# Mutating a nanobody against a bacterial recombinase

The target was a recombinase family protein from Eubacteriales, possibly a single domain of it. The site combined hydrophobic and aromatic side chains on helices with neighboring loops rich in polar and charged groups.

Target sequence: MKTKAYAYIGIKNGSSDSIEHQKKAIKEYCDKRQITDIEYFNVTRNKSVRDSDAYKIMLEKMSEDKGSERIFVALDLSNVTRNLEEWIKIEEDLKRLGVKCHMTANGPIALSPEGFHMLQCNS

Starting nanobody, the first parent sequence: QVQLVESGGGLVQAGGTLKLSCAASGSISSVAFGAWYRQAPGKQRELVASIDGDGDADYADSVKGRFTISKDNAENTLYLRMNSLKPEDTAVYYCKALLIRRGELVRYWGQGTQVTVSS

The predicted pose of the binder on its target:
Amino acid sequence: MKTKAYAYIGIKNGSSDSIEHQKKAIKEYCDKRQITDIEYFNVTRNKSVRDSDAYKIMLEKMSEDKGSERIFVALDLSNVTRNLEEWIKIEEDLKRLGVKCHMTANGPIALSPEGFHMLQCNS
Amino acid sequence: QVQLVESGGGLVQAGGTLKLSCAASGSISSVAFGAWYRQAPGKQRELVASIDGDGDADYADSVKGRFTISKDNAENTLYLRMNSLKPEDTAVYYCKALLIRRGELVRYWGQGTQVTVSS
Repeated sequence: MKTKAYAYIGIKNGSSDSIEHQKKAIKEYCDKRQITDIEYFNVTRNKSVRDSDAYKIMLEKMSEDKGSERIFVALDLSNVTRNLEEWIKIEEDLKRLGVKCHMTANGPIALSPEGFHMLQCNS
Repeated sequence: QVQLVESGGGLVQAGGTLKLSCAASGSISSVAFGAWYRQAPGKQRELVASIDGDGDADYADSVKGRFTISKDNAENTLYLRMNSLKPEDTAVYYCKALLIRRGELVRYWGQGTQVTVSS
């Protein structure tokens, strides 16, 4: 079974997580896992990620890619989005498509269950 | 087992300061995102402040310059420091968090803590 990596590159200026740094980290991560089929998507983070053309194209390609194991790869969560609500929607997109989530900082990450868990609160 | 415990609410005079905290207990690797929401009687719940894994924060216009969200990575705790409080800030305040536990993303929210600002 062949794995294809959909590599999310978050574009922001002045970050220690430059484009070259993100690509290097993702490439090294994929190499250690024998993943050679990598497509990089440069997503601008100065507006909504989900409205980005690059993000939409990435999702379209994921949906058309049948018979392969597909992974979403990014440096870490903050490089994907700065917004909790937006991450929840991105997470839902990945779950709907059956795409597994990997962060080079953490390794494979299991996506959260639906909804928020309410914890007992000490008043 | 993870618990998300809110504290720091109470009664305060207008112009006063409160600091809310939302502590994650248990086997937590990190807090990936955090947010504070509030709901006043008869109103819809609104986002007050959010913070990402890098510590970058965003605020609702109604609280900018008065409220500060922060997190403590070592204690896995979110804070909301509320200065120059007004009666209109009276609400139940809820924290929400996306946590990483044993390689798993888990979404948690607290039951809320009451903040009451008297004139």

All structures and rankings here were predicted by computer, and none was checked by experiment. Residues are numbered sequentially along each chain, without an antibody numbering scheme. Each mutant was compared with the parent sequence, the best design up to that point, and mutated residues always belong to the nanobody.

## CDR2 and CDR3 against the helices

The first mutant had histidine in place of Gly53 and tyrosine in place of Ala97. The old residues only grazed the target's Ser78 and Phe116, respectively. The mutant ranked far lower, with no reliable binding pose. One or both rings may have been too bulky for these positions.

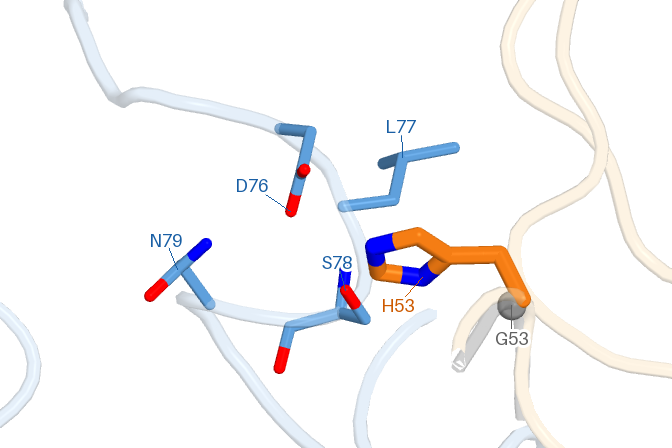
Histidine in place of Gly53, laid onto the parent's pose near target Asp76, Leu77, Ser78 and Asn79, with the old side chain gray, the new one orange and target residues blue. These views use one predicted model apiece and draw its polar contacts as dashes; the discussion ignores those that don't recur across predictions.

Next came serine in place of Gly53 and tyrosine in place of Arg107. The arginine had formed a salt bridge with target Glu91, hydrogen-bonded to Ser112 and His117, and packed against Ile88 and Phe116, but it lay near the similarly charged Lys95. The calculation favored this mutant, which became the parent sequence.

The pose shifted, and the nanobody's Asp54 lost its salt bridge to target Lys12. Ser53 still only brushed Ser78, while Tyr107 hydrogen-bonded to target Trp87 and Glu91 and packed against Ile88, Phe116 and His117. A neutral ring with a hydroxyl plausibly suited this partly hydrophobic patch and removed the repulsion from Lys95, although neither mutation was made alone.

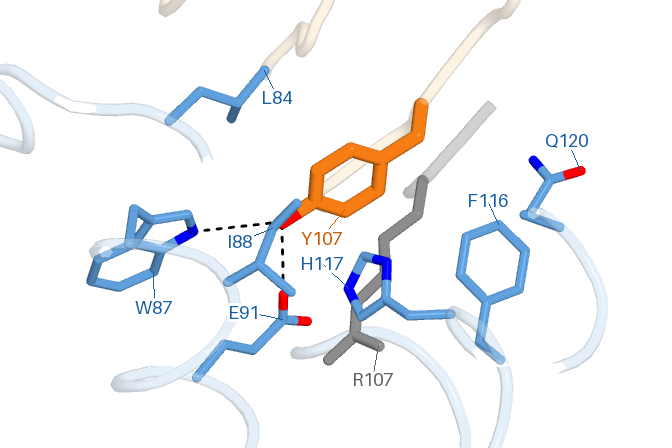
Tyrosine in place of Arg107, with target Trp87, Ile88, Glu91, Phe116 and His117.

Threonine in place of Tyr107 then exchanged the residue making those contacts. This single mutant was far inferior by the score and could not be placed with confidence. Threonine kept a hydroxyl but probably lacked the reach and broad surface to span the two helices.

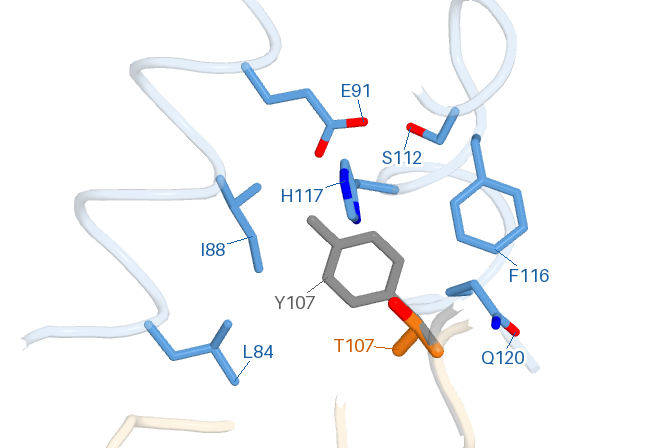
Threonine in place of Tyr107, laid onto the parent's pose beside target Ile88, Glu91, Phe116 and His117.

## The Arg82 and Ala110 loops of the target

Threonine in place of Ala57 was paired with leucine in place of Ile100. The alanine had lightly touched target Arg82, and the isoleucine had packed against Leu77, Asn106 and Ile109. The pair ranked much lower and gave no dependable pose, leaving it unclear which mutation was responsible.

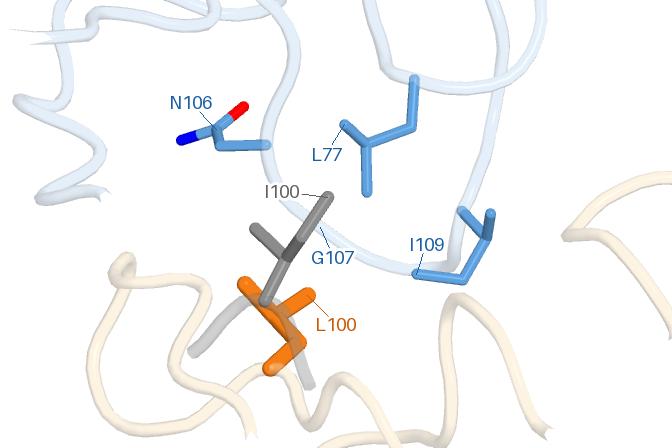
Leucine in place of Ile100, with target Leu77, Asn106 and Ile109.

Leucine in place of Ile100 was also combined with alanine in place of Asp52, which had rested against target Ser78 and Arg82. The calculation strongly disfavored the result. Ala52 kept only the Arg82 contact, while Leu100 lost Leu77 and scarcely reached Asn106 and Ile109. New contacts elsewhere included a salt bridge from the nanobody's Asp54 to Arg82. The loosened packing suggested that isoleucine's branching fitted this spot better than leucine's, though the pair could not establish that.

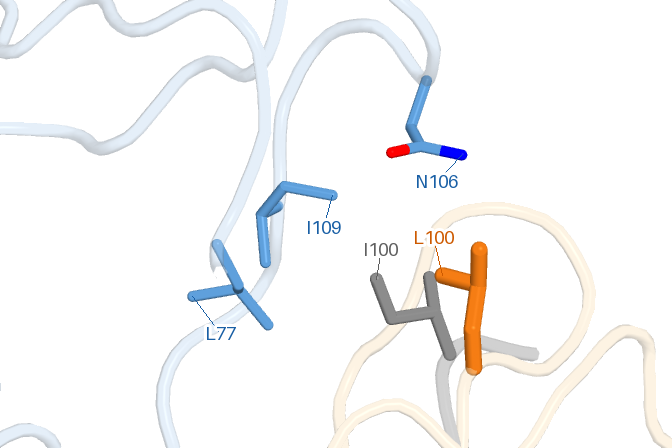
Leucine in place of Ile100, beside target Leu77, Asn106 and Ile109.

Another mutant carried leucine in place of Gly103 and isoleucine in place of Leu105. Both original residues had made backbone hydrogen bonds with target Ala110, and Leu105 had also packed against Trp87, Glu91, Ile109 and Leu111. It ranked far below the parent sequence, and its pose was uncertain. Losing glycine's flexibility, or branching closer to the backbone at 105, may have disturbed the pairing with Ala110.

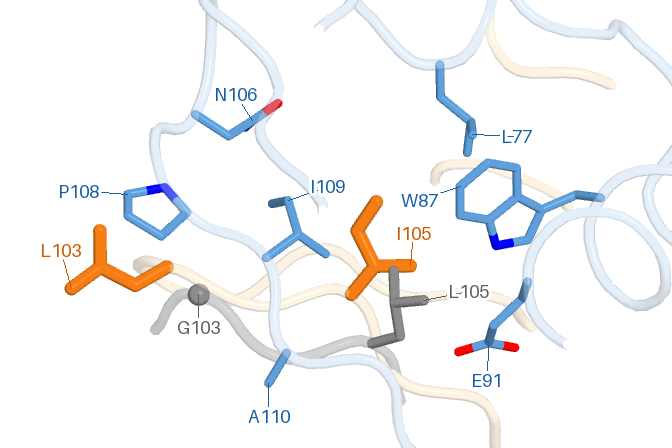
Isoleucine in place of Leu105 and leucine in place of Gly103, with target Trp87, Glu91, Ile109 and Ala110.

Serine in place of Asp58, a hydrogen-bond partner of target Asn83, accompanied threonine in place of Tyr107 on the helices. By the score, this mutant was greatly inferior. No trustworthy pose emerged, and since Thr107 alone had done the same, little could be learned about Ser58.

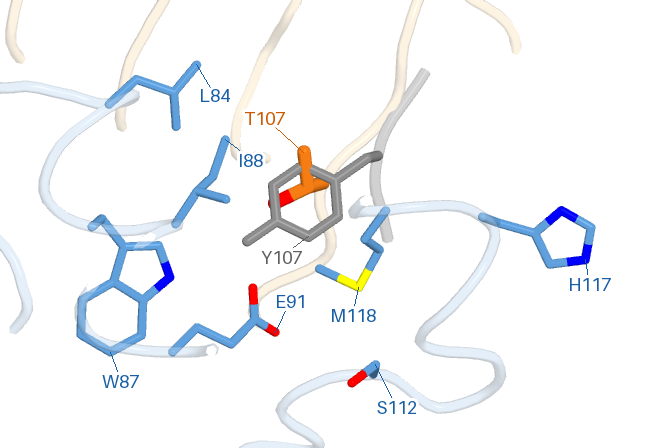
Threonine in place of Tyr107, with target Trp87, Ile88, Glu91 and His117.

Alanine in place of Leu105 and glycine in place of Tyr107 changed two residues that both contacted target Trp87 and Glu91. The ranking dropped sharply, and no convincing complex formed. Trimming both side chains probably removed much of the surface that CDR3 buried.

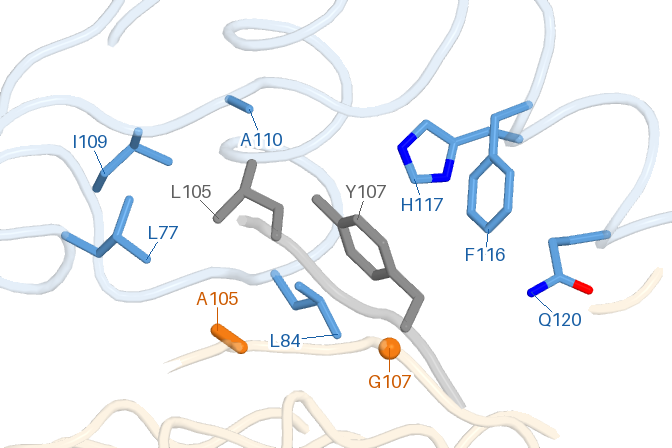
Alanine in place of Leu105 and glycine in place of Tyr107, laid onto the parent's pose near target Ile109, Ala110, Phe116 and His117.

## The edges of the interface

Threonine in place of Ala57, which barely met target Arg82, was then tried alone. It was heavily disfavored by the calculation, and the pose became unreliable. So faint a contact did not explain an effect this large.

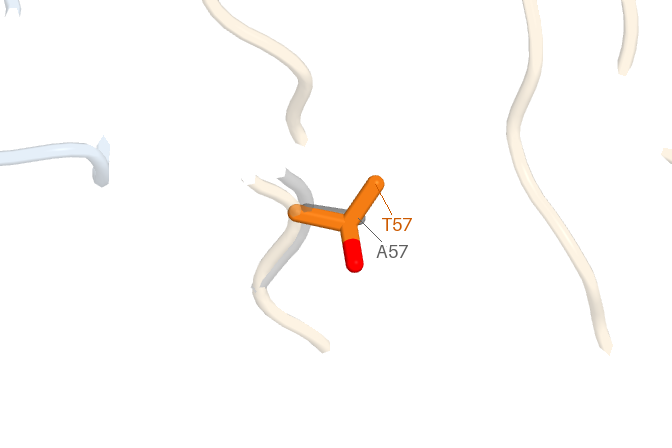
Threonine in place of Ala57, laid onto the parent's pose, with no target residue close enough to draw.

The same mutation was joined by valine in place of Glu104, which had just skimmed target Ala110. This mutant ranked far lower, also without a settled pose. Thr57 alone could account for that, so valine's own effect remained unknown.

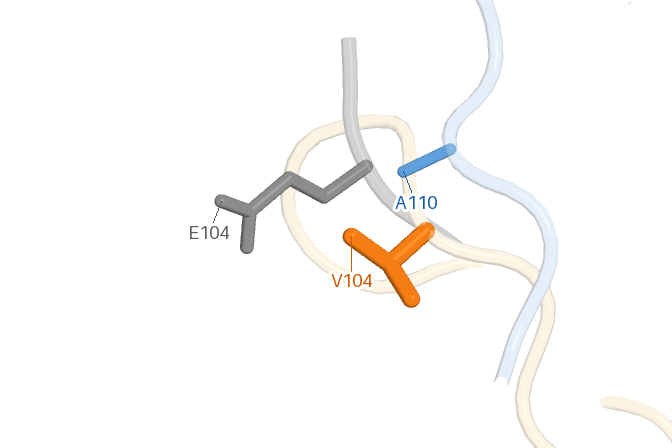
Valine in place of Glu104, beside target Ala110.

Asparagine in place of Asp58 and glutamate in place of Gly103 altered residues hydrogen-bonded to target Asn83 and Ala110, respectively. The combination was far inferior by the score and had no credible pose. As with leucine, a side chain at 103 may have strained the loop, but the charge lost at 58 could also have mattered.

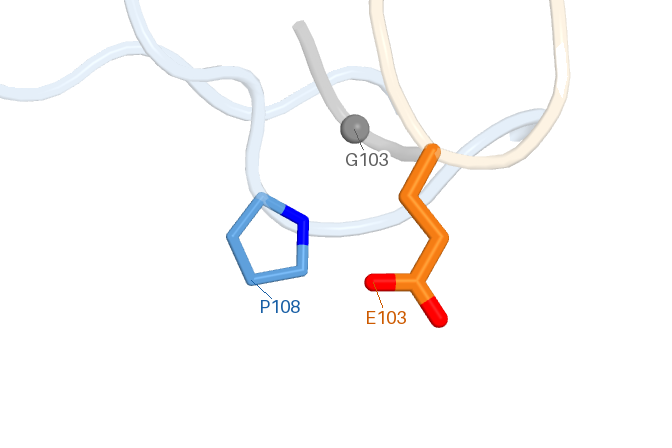
Glutamate in place of Gly103, laid onto the parent's pose near target Pro108.

Threonine in place of Ala57, beside target Arg82, was next combined with threonine in place of Leu99, which had no consistent target contact. This mutant ranked higher and became the parent sequence. Neither threonine touched the target steadily, and the nanobody's Tyr37 and Asp52 stopped packing against target Glu85 and Arg82, respectively. The contacts did not explain the gain. Because Thr57 alone had ranked far lower, Thr99 made the difference in this background, perhaps by influencing the shape of CDR3.

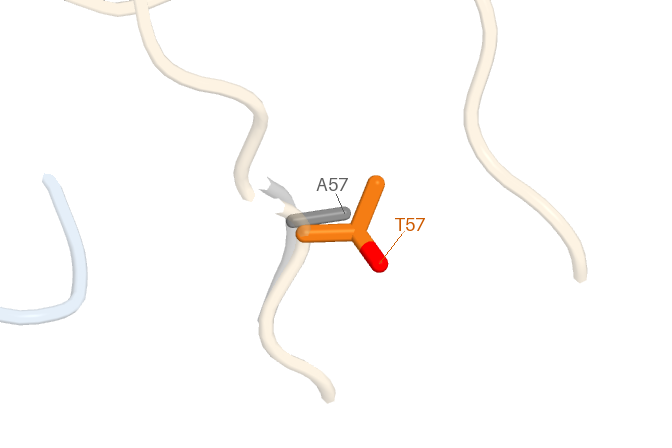
Threonine in place of Ala57, with no target residue near enough to be shown.

## Around target Ser78 and Leu84

Tryptophan in place of Ala35 changed a CDR1 residue that had packed against target Leu84. The calculation strongly disfavored it and found no confident pose. The large ring probably did not fit where a methyl group already met the target.

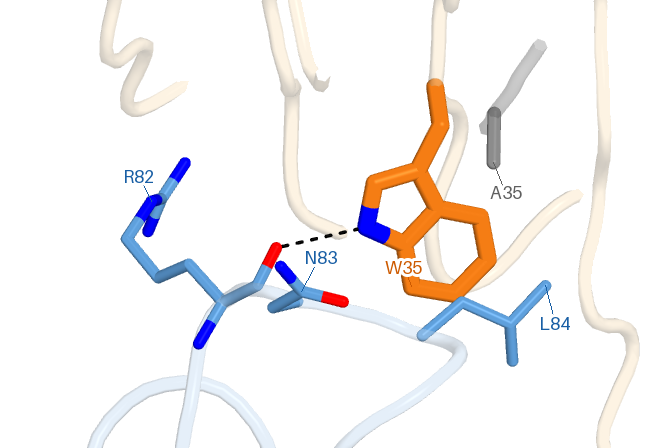
Tryptophan in place of Ala35, with target Arg82, Asn83 and Leu84.

Arginine in place of Ser50 came with methionine in place of Ile100. The serine had packed against target Asn83 and hydrogen-bonded to the Leu84 backbone, while the isoleucine lay against Leu77, Asn106 and Ile109. The mutant ranked much lower, with an uncertain pose. Arginine may have been crowded or repelled by target Arg82, and methionine may have fitted less snugly, but the two effects were not separated.

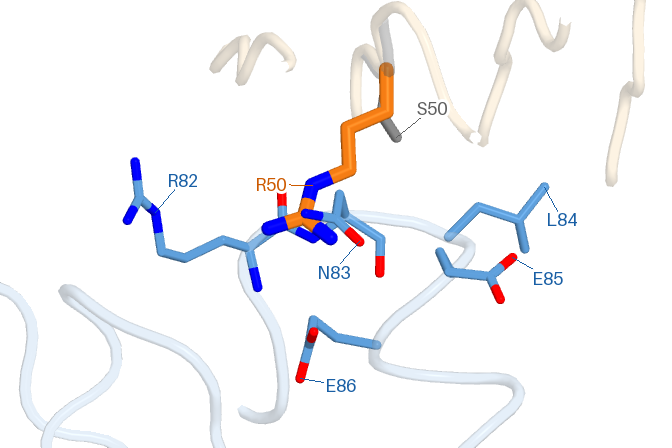
Arginine in place of Ser50, laid onto the parent's pose near target Arg82, Asn83, Leu84 and Glu85.

Alanine in place of Asp52 was tried alone, in a parent sequence where the aspartate packed only against target Ser78. The mutant was superior by the score and was kept. Ala52 held that contact, while the nanobody's Phe33 gained packing on target Trp87, Tyr37 regained it on Glu85, and Ser50 hydrogen-bonded to the Arg82 backbone. Removing a charge that no longer formed a salt bridge may have let CDR2 settle closer. This also cast suspicion on Leu100 in the earlier pairing with Ala52, although the parent sequences differed.

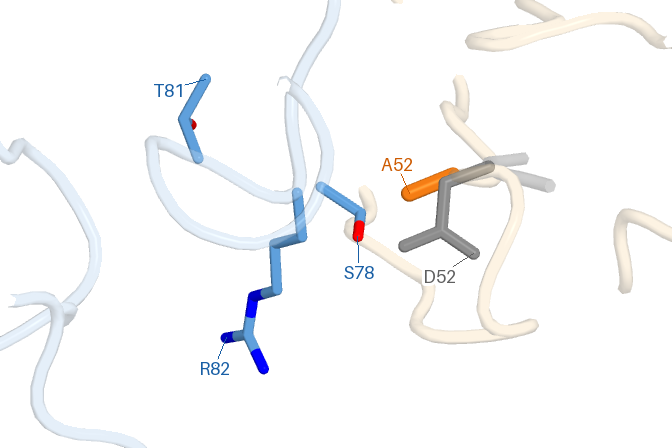
Alanine in place of Asp52, with target Ser78, Thr81 and Arg82.

## What the target wants from a binder

The best design overall carried Ala52, Ser53, Thr57, Thr99 and Tyr107. It ranked far higher than the starting nanobody, and its interface was predicted with confidence.

Final sequence: QVQLVESGGGLVQAGGTLKLSCAASGSISSVAFGAWYRQAPGKQRELVASIASDGDTDYADSVKGRFTISKDNAENTLYLRMNSLKPEDTAVYYCKALTIRRGELVYYWGQGTQVTVSS

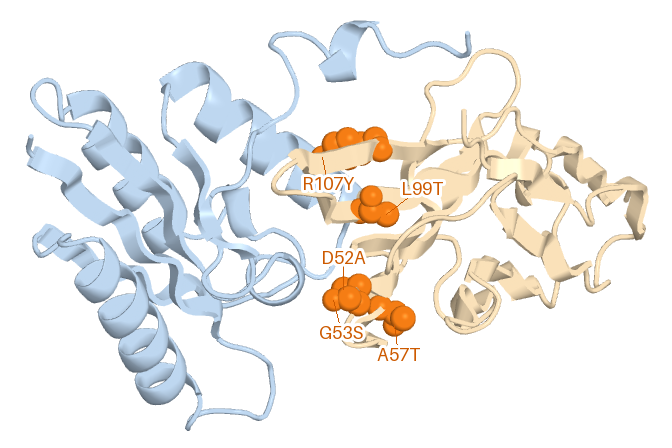
The whole final complex, with the target pale blue, the nanobody pale orange and the side chains that differ from the start as orange spheres.

The predictions favored hydrophobic cover for the target's Leu77, Leu84, Trp87 and Ile109, supplied by the nanobody's Phe33, Leu98, Ile100 and Leu105. They favored a long side chain with a polar tip at 107, where tyrosine reached target Trp87 and Glu91 and packed against Ile88, Phe116 and His117. The nanobody's Gly103 and Leu105 held the backbone pairing with target Ala110.

On the polar side, the final model paired the nanobody's Asp54 with target Lys12, Asp56 with Arg45 and Arg82, and Asp58 with Arg82 and Asn83. Small, neutral residues were favored at nanobody positions 35, 50 and 52.

The calculations argued against bulk at 35, a short side chain at 107, and Thr57 without Thr99. Mutants that replaced Ser50, Ile100, Gly103 or Leu105 also ranked far lower, but each carried a second mutation, so the case for preserving those residues was less certain.